# Side-chain swaps in a minibinder against a RepL domain

A phenylalanine set among leucines and isoleucines marks the largely helical site studied here, on a bacterial plasmid replication protein RepL domain-containing protein. All structures and effects on binding came from computation, with nothing measured in the laboratory.

Target sequence: MKRLTKTAVSDKIEANKDKIYRISDPIQLAEIFFPAKNAHQKRAAFLAILFEIKNAKDQKLDTTDHISKEYVLGQSSVTKARIKMSRIGLIRKRNGYWIFSSVFGKTLKNLITKIDAYQMPAQTDQEKKRERFYIEMAKNMN

Starting minibinder: DDEDDEYVEVLVNILEDDEDLVAIIYLALRRNKNKYFPDASDEELKELAREFAPFFRRFFRSLIARYRRRRRR

Modelled complex:
């Protein structure tokens, strides 16, 4: 019987990098929205809520009240995570159920589209004149 | 409709918290890093998100105003 080496395990991780990044996307979301070192329970609550909705029948979760006890998390952390997720449009309560909201994705798409439009070259003389005016305005600001 | 009302509410919520605004901009930059800033580190993307924050604050306020003008009673 051959034992697996650290090198063989490391090579498998490297070969699956793209899959690993996709699997860790919810962890990265939690870290982005709860970045403080001491926010570990809020990040865990974020993931618990996300997975509870994901795995609920029809992705409709009737309550989050069980999450504090089931995952051994502070109730304040569960409440604060749920409120944050709702505020940014990741989840919403509709017809008595917590569900995923499309608004979070819509917000990101609009930001990306606006960034792309910002890189478009000036197409008209008026646009070029406006760009020149901004440069002159910036030169005169202290 | 109900999605437009939720969208306006979410945009207002984001504008109330600068950390949320910066976080969402950073996430947008990072998800498409190769297209926008292929050589940027995560720290450089965070700094860029902070620099973009005033621009995207104005953009979100413009979106909110547009949706509110289109609402019917």
């Amino acid at each position: 019987m051959k034992r697996l080496t650290k090198t063989a395990v490391s090579d498998k991780i490297e070969a699956n990098k793209d899959k690993i990044y996709r699997i860790s996307d919810p962890i990265q979301l939690a870290e982005i929205f709860f970045p403080a070192k001491n926010a570990h329970q809020k990040r865990a609550a974020f993931l618990a809520i996300l997975f509870e909705i994901k795995n609920a029948k029809d992705q409709k979760l009737d309550t989050t009240d069980h999450i504090s006890k089931e995952y051994v998390l502070g109730q304040s952390s569960v409440t604060k995570a749920r409120i944050k997720m709702s505020r940014i449009g990741l989840i919403r309560k509709r017809n008595g159920y917590w569900i995923f909201s499309s608004v979070f994705g819509k917000t990101l798409k609009n930001l990306i589209t606006k960034i792309d439009a910002y890189q478009m070259p000036a197409q008209t003389d008026q646009e070029k004149k406006r760009e020149r005016f901004y440069i002159e305005m910036a030169k005169n600001m202290n | 409709d109900d999605e437009d009302d939720e969208y306006v509410e979410v945009l207002v919520n984001i504008l109330e918290d600068d950390e949320d605004l910066v976080a969402i901009i950073y996430l947008a930059l990072r998800r498409n890093k190769n297209k926008y800033f292929p050589d940027a580190s995560d720290e450089e993307l965070k700094e860029l998100a902070r620099e973009f924050a005033p621009f995207f604050r104005r953009f979100f306020r413009s979106l909110i105003a547009r949706y509110r003008r289109r609402r019917r009673r």

The 73-residue binder met the target with three helices. Each new design was compared with the working design, the best obtained up to that point.

(1) The first design combined E6P, A23V, L29I and F60M. Binder Glu6 had bonded to target Arg92 and Ser101, while Ala23, Leu29 and Phe60 touched target Phe33, Ile115 (lightly) and Leu111, respectively. The predicted effect was strongly negative. No reliable complex emerged. Proline may have disrupted helix 1, but no swap could be singled out.

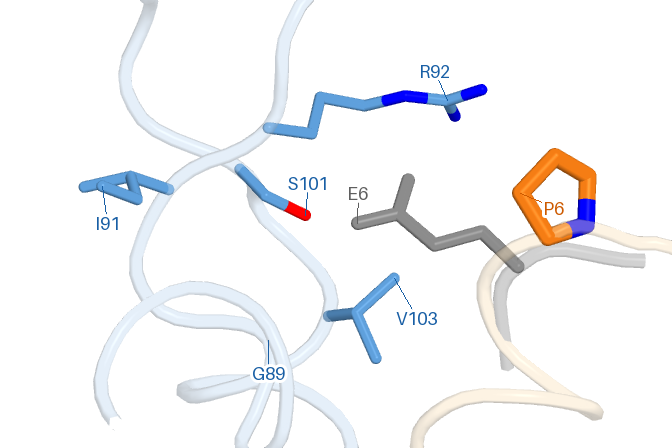
E6P overlaid on the earlier pose near target Arg92, Ser101 and Val103, with the old side chain gray, the new one orange and target residues blue. Each close-up shows one of several predicted models, with close polar atoms joined by dashes; the text counts only contacts that most of the models share.

(2) F56M replaced a helix 3 ring that lay against target Leu111, Lys114 and Ile115. Predicted binding was essentially unchanged, and the swap was not kept. Methionine retained the first two contacts, apparently enough to stand in for the ring.

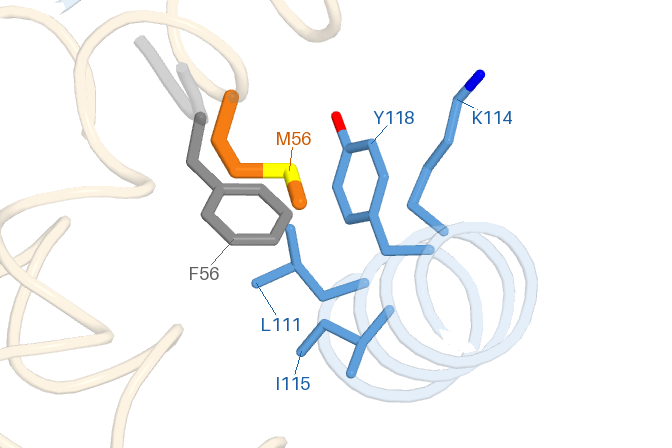
F56M beside target Leu111, Lys114 and Ile115.

(3) L29W enlarged a helix 2 residue that only grazed target Ile115. It was predicted to impair binding severely. The binder had no dependable placement, perhaps because tryptophan was too bulky here.

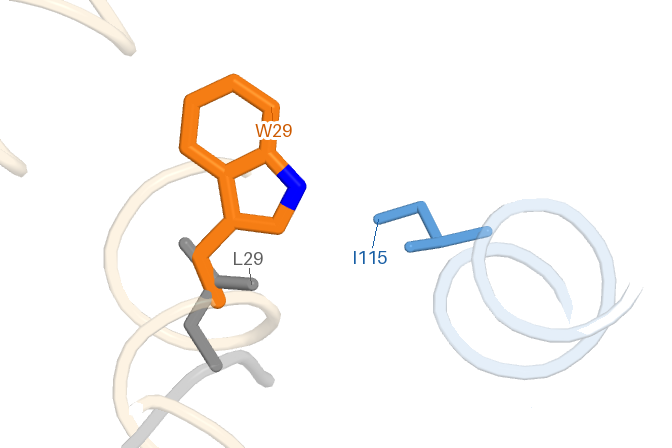
L29W near target Ile115.

(4) In helix 2, R30L removed an arginine hydrogen-bonded to target Gln28. This was predicted to improve binding and became the working design. The binder shifted, leaving leucine in light contact with target Gln28 and Ile32. A shorter, nonpolar side chain may have let the helix settle better.

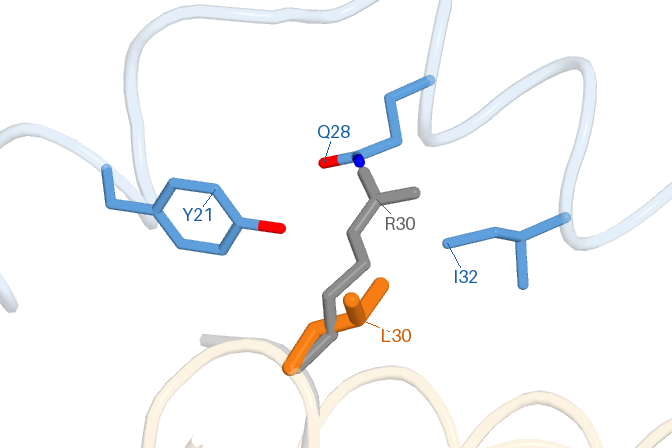
R30L near target Tyr21, Gln28 and Ile32, with the old binder overlaid on the new pose.

(5) D20A removed the helix 2 carboxylate paired with target Lys84. Binding was predicted to diminish sharply. No trustworthy pose remained, suggesting that this salt bridge helped position the helix.

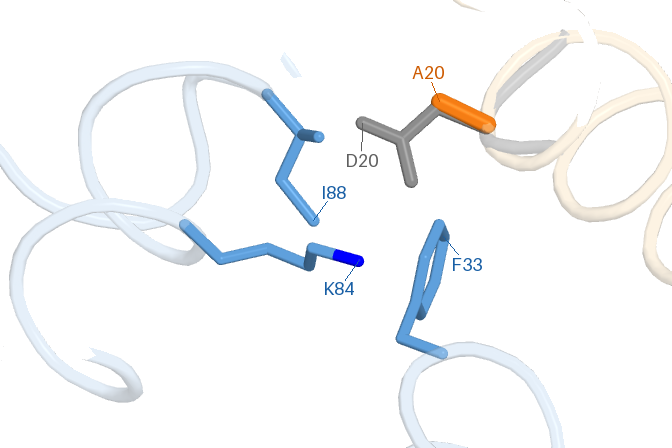
D20A overlaid on the earlier pose near target Phe33, Lys84 and Ile88.

(6) L27I altered a helix 2 residue nestled against target Leu29, Ile32, Phe104 and Leu108. The predicted effect was positive, and the swap was carried forward. Isoleucine traded target Phe104 for Phe33, while binder Ile24 moved from target Leu111 to Ile88. Branching nearer the backbone probably suited this hydrophobic patch.

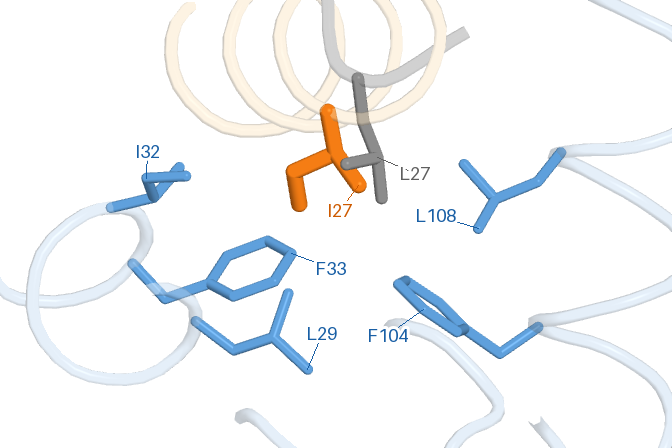
L27I among target Leu29, Ile32, Phe33, Phe104 and Leu108.

(7) F60L shortened a helix 3 side chain resting on target Leu111. The swap was predicted to impair binding. Leucine scarcely reached that residue, and binder Ala28 and Leu29 lost their packing too. In this setting, the ring seemed to support the local hydrophobic cluster.

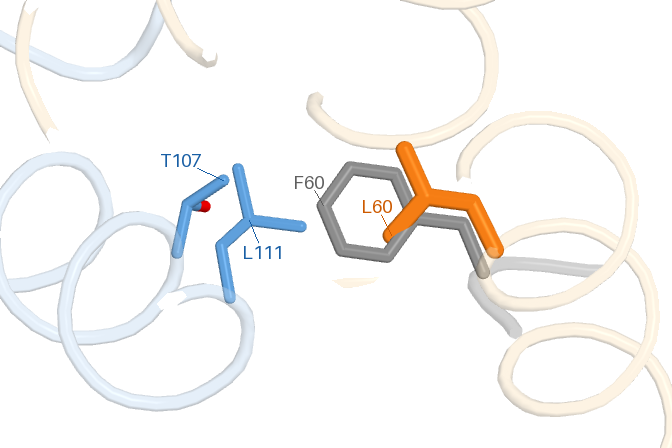
F60L beside target Thr107 and Leu111.

(8) E3Y replaced a helix 1 glutamate hydrogen-bonded to target Ser102. The predicted effect was negative. Tyrosine kept that bond, and the loss of binder Ile24 contact with target Ile88 offered no clear explanation.

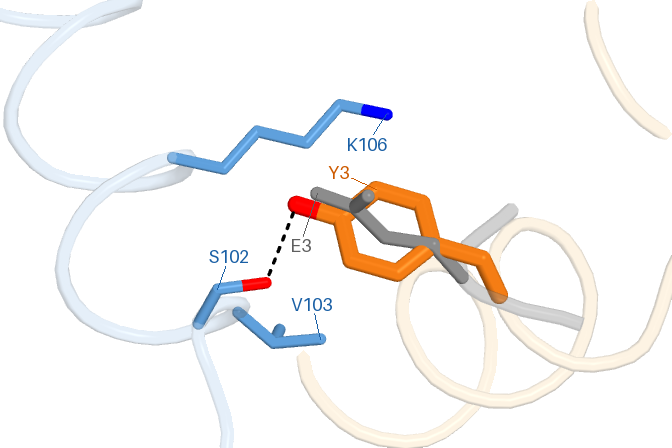
E3Y near target Ser102, Val103 and Lys106, with the old binder overlaid on the new pose.

(9) A28G took away a helix 2 methyl group that sat against target Leu111. This was predicted to diminish binding. Glycine only brushed the surface, and binder Ile24, Leu29 and Phe60 also lost contacts. A small cavity and a more flexible helix were plausible causes.

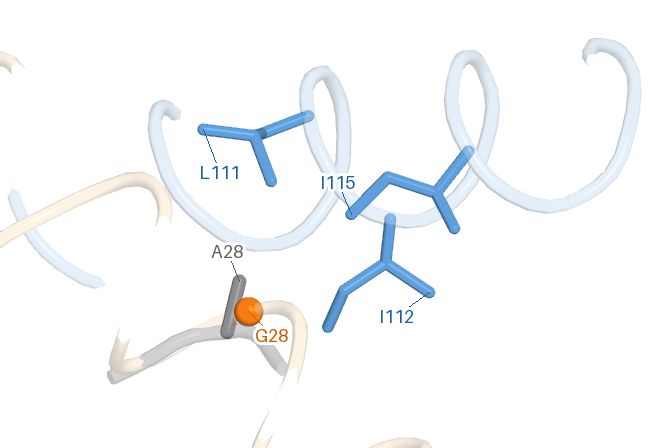
A28G near target Leu111, Ile112 and Ile115, with the old binder overlaid on the new pose.

(10) In helix 1, L11M changed a residue at the fringe of target Thr107. Binding was predicted to suffer. Methionine made no lasting target contact, though so small a loss did not readily account for the result.

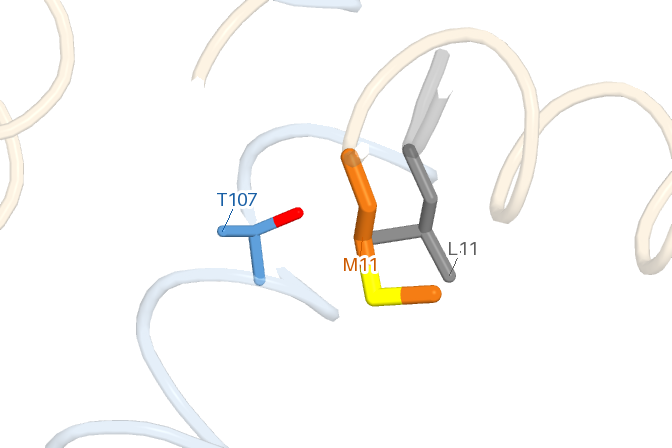
L11M near target Thr107.

(11) Y7M, N13E, I24Y and L29W were made together. Binder Tyr7 had contacted target Val103, Lys106, Thr107 and Asn110, and Asn13 had hydrogen-bonded to target Arg87. Binder Ile24 had touched target Phe33 and Ile88, and Leu29 target Ile115. The set was predicted to impair binding greatly. No reliable pose was found. L29W alone had done the same earlier, so the other swaps could not be judged.

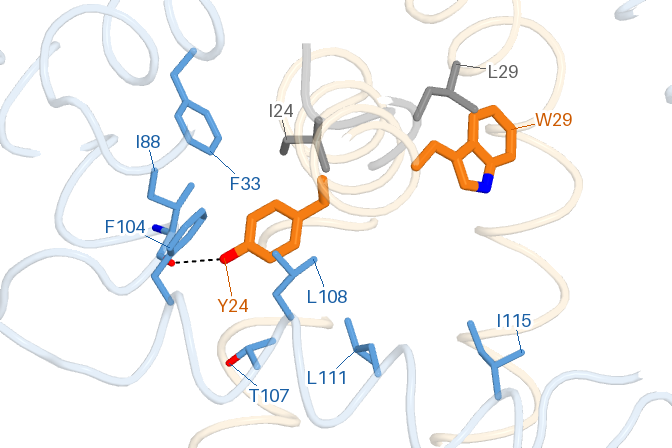
I24Y and L29W near target Phe33, Ile88, Leu111 and Ile115.

(12) Y36D replaced a helix 2 tyrosine that hydrogen-bonded to target Asp116 and also lay against Gln119. The predicted effect was markedly negative. The new carboxylate sat close to that of target Asp116. Repulsion probably outweighed the new bonds that binder Asn32 and Lys35 made to the same residue.

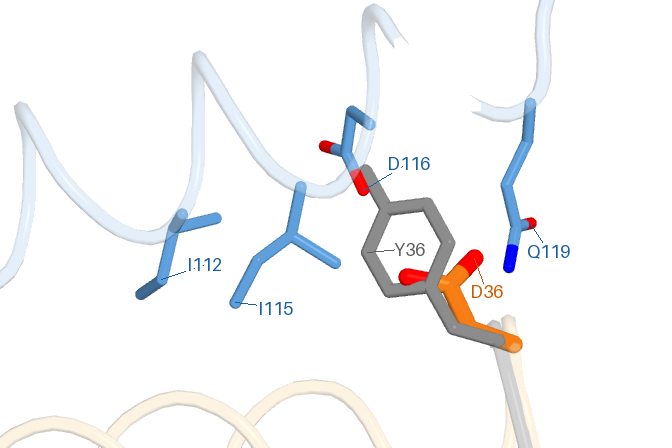
Y36D beside target Asp116 and Gln119.

(13) D2N neutralized a helix 1 aspartate paired with target Arg92 and Arg94. It was predicted to diminish binding. Asparagine made only glancing contact with Arg92, suggesting that charge mattered more than shape here.

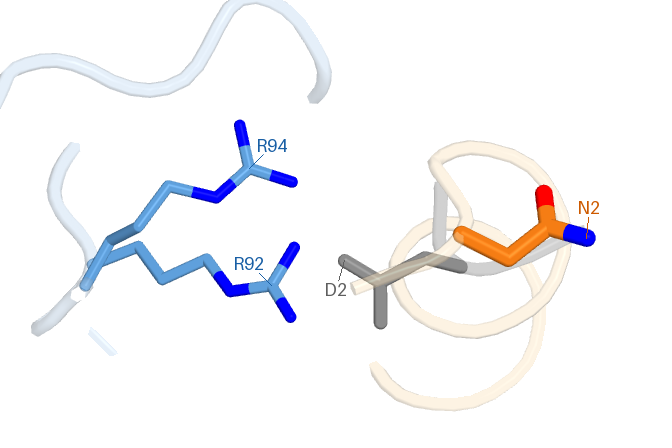
D2N near target Arg92 and Arg94.

(14) F59H exchanged a helix 3 ring lying on target Lys114. The swap was predicted to boost binding and joined the working design. Histidine kept that contact and hydrogen-bonded to target Asn110, which binder Tyr7 released. Binder Lys35 also paired with target Asp116. A polar ring probably suited this polar edge better.

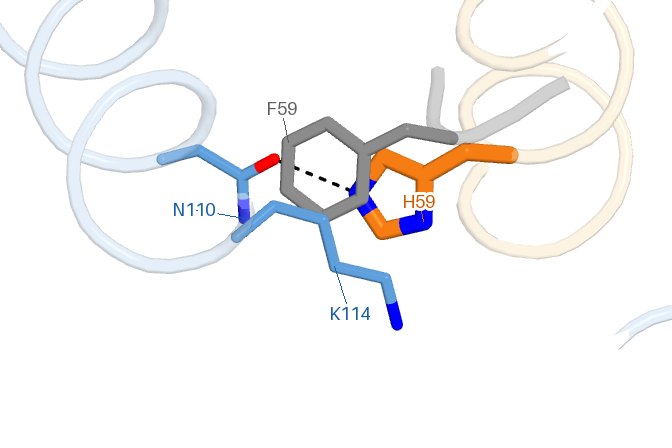
F59H beside target Asn110 and Lys114.

(15) D4Y removed the helix 1 salt bridge to target Lys106. A large negative effect was predicted. Tyrosine found no stable partner, the binder moved, and its Asp2 parted from target Arg94. The charge pair had probably helped secure this end of the helix.

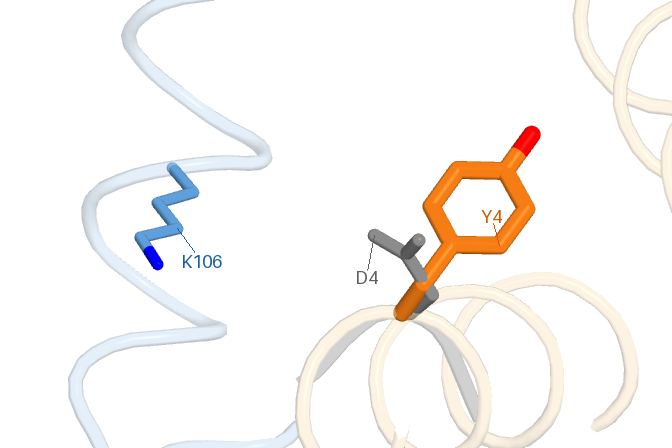
D4Y near target Lys106.

(16) This design combined I24M, R31F, N32L and F60L. Binder Ile24 had touched target Phe33 and Leu111, and Arg31 had bonded to target Asp25 and Gln28. Binder Asn32 had grazed target Ile112, while Phe60 rested on target Thr107 and Leu111. The combination was predicted to improve binding, and all four swaps were kept. In a shifted pose, binder Met24 met target Phe33, Phe104, Thr107 and Leu108; Phe31 met target Val9, Ile13 and Ile112; and Leu32 met target Ile112 and Ile115. Binder Leu60 made little contact. Broader hydrophobic coverage may have offset F60L, unfavorable earlier on its own, but individual contributions were unresolved.

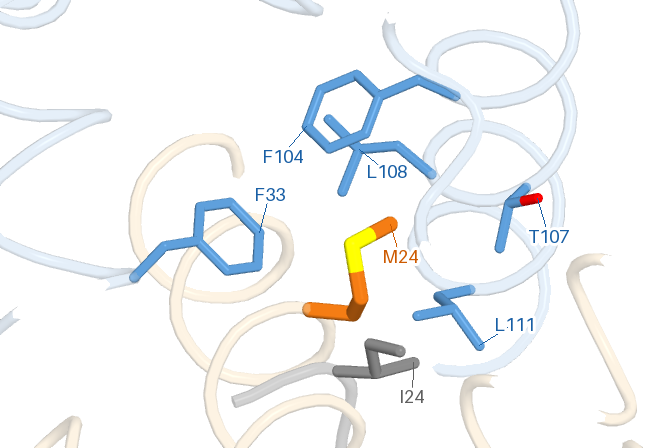
I24M among target Phe33, Phe104, Thr107, Leu108 and Leu111.

(17) Y7F, E16L, K33M and P38I were introduced together. Binder Tyr7 had lain on target Val103, Lys106 and Thr107, and Glu16 had paired with target Arg87; binder Lys33 and Pro38 had no consistent target partners. Binding was predicted to diminish substantially. Phenylalanine preserved the packing, but the Arg87 salt bridge vanished, as did a bond from binder Tyr36 to the backbone of target Asp116. The lost charge pair was a plausible cause, though it was not tested alone.

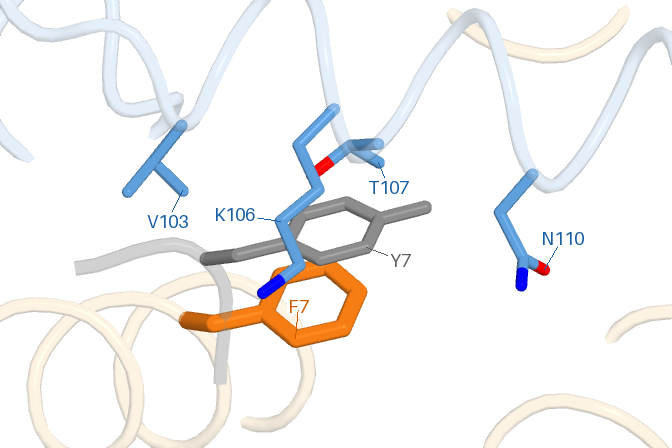
Y7F near target Val103, Lys106, Thr107 and Asn110.

Design 16 was the best overall, carrying I24M, L27I, R30L, R31F, N32L, F59H and F60L. Its modelled interface was confident, and its predicted binding was far better than that of the starting design.

Final sequence: DDEDDEYVEVLVNILEDDEDLVAMIYIALLFLKNKYFPDASDEELKELAREFAPFFRRHLRSLIARYRRRRRR

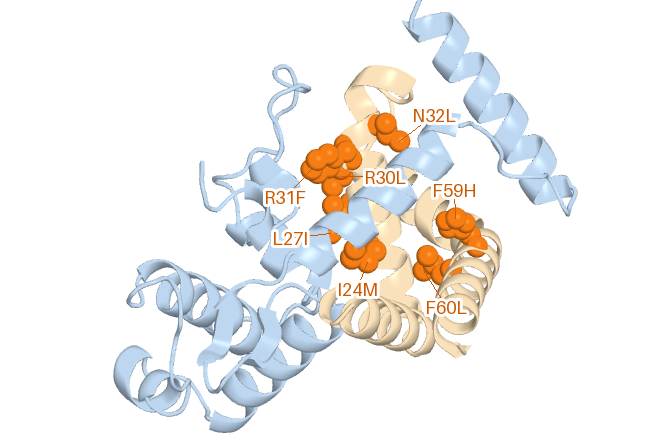
The final complex, with the target pale blue, the binder pale orange and side chains differing from the start shown as orange spheres.

The predictions favored a hydrophobic helix 2 over target Phe33, Leu108, Leu111, Ile112 and Ile115. This meant isoleucine at binder position 27, alanine at 28 and leucine at 29 and 30, with Met24, Phe31 and Leu32 supported as part of a group. On helix 3, position 56 accepted phenylalanine or methionine, and 59 preferred histidine beside target Asn110.

Around this core, the predictions favored acidic binder residues facing basic target ones: Asp4 with Lys106, Asp20 with Lys84 and, less certainly, Glu16 with Arg87. Binder Asp2, Glu3 and Leu11 were also better left alone. Target Asp116 was well matched by binder Lys35 and Tyr36. The changes to avoid were removing those acidic groups, placing a carboxylate at binder position 36, and introducing tryptophan at 29, glycine at 28 or, on its own, leucine at 60.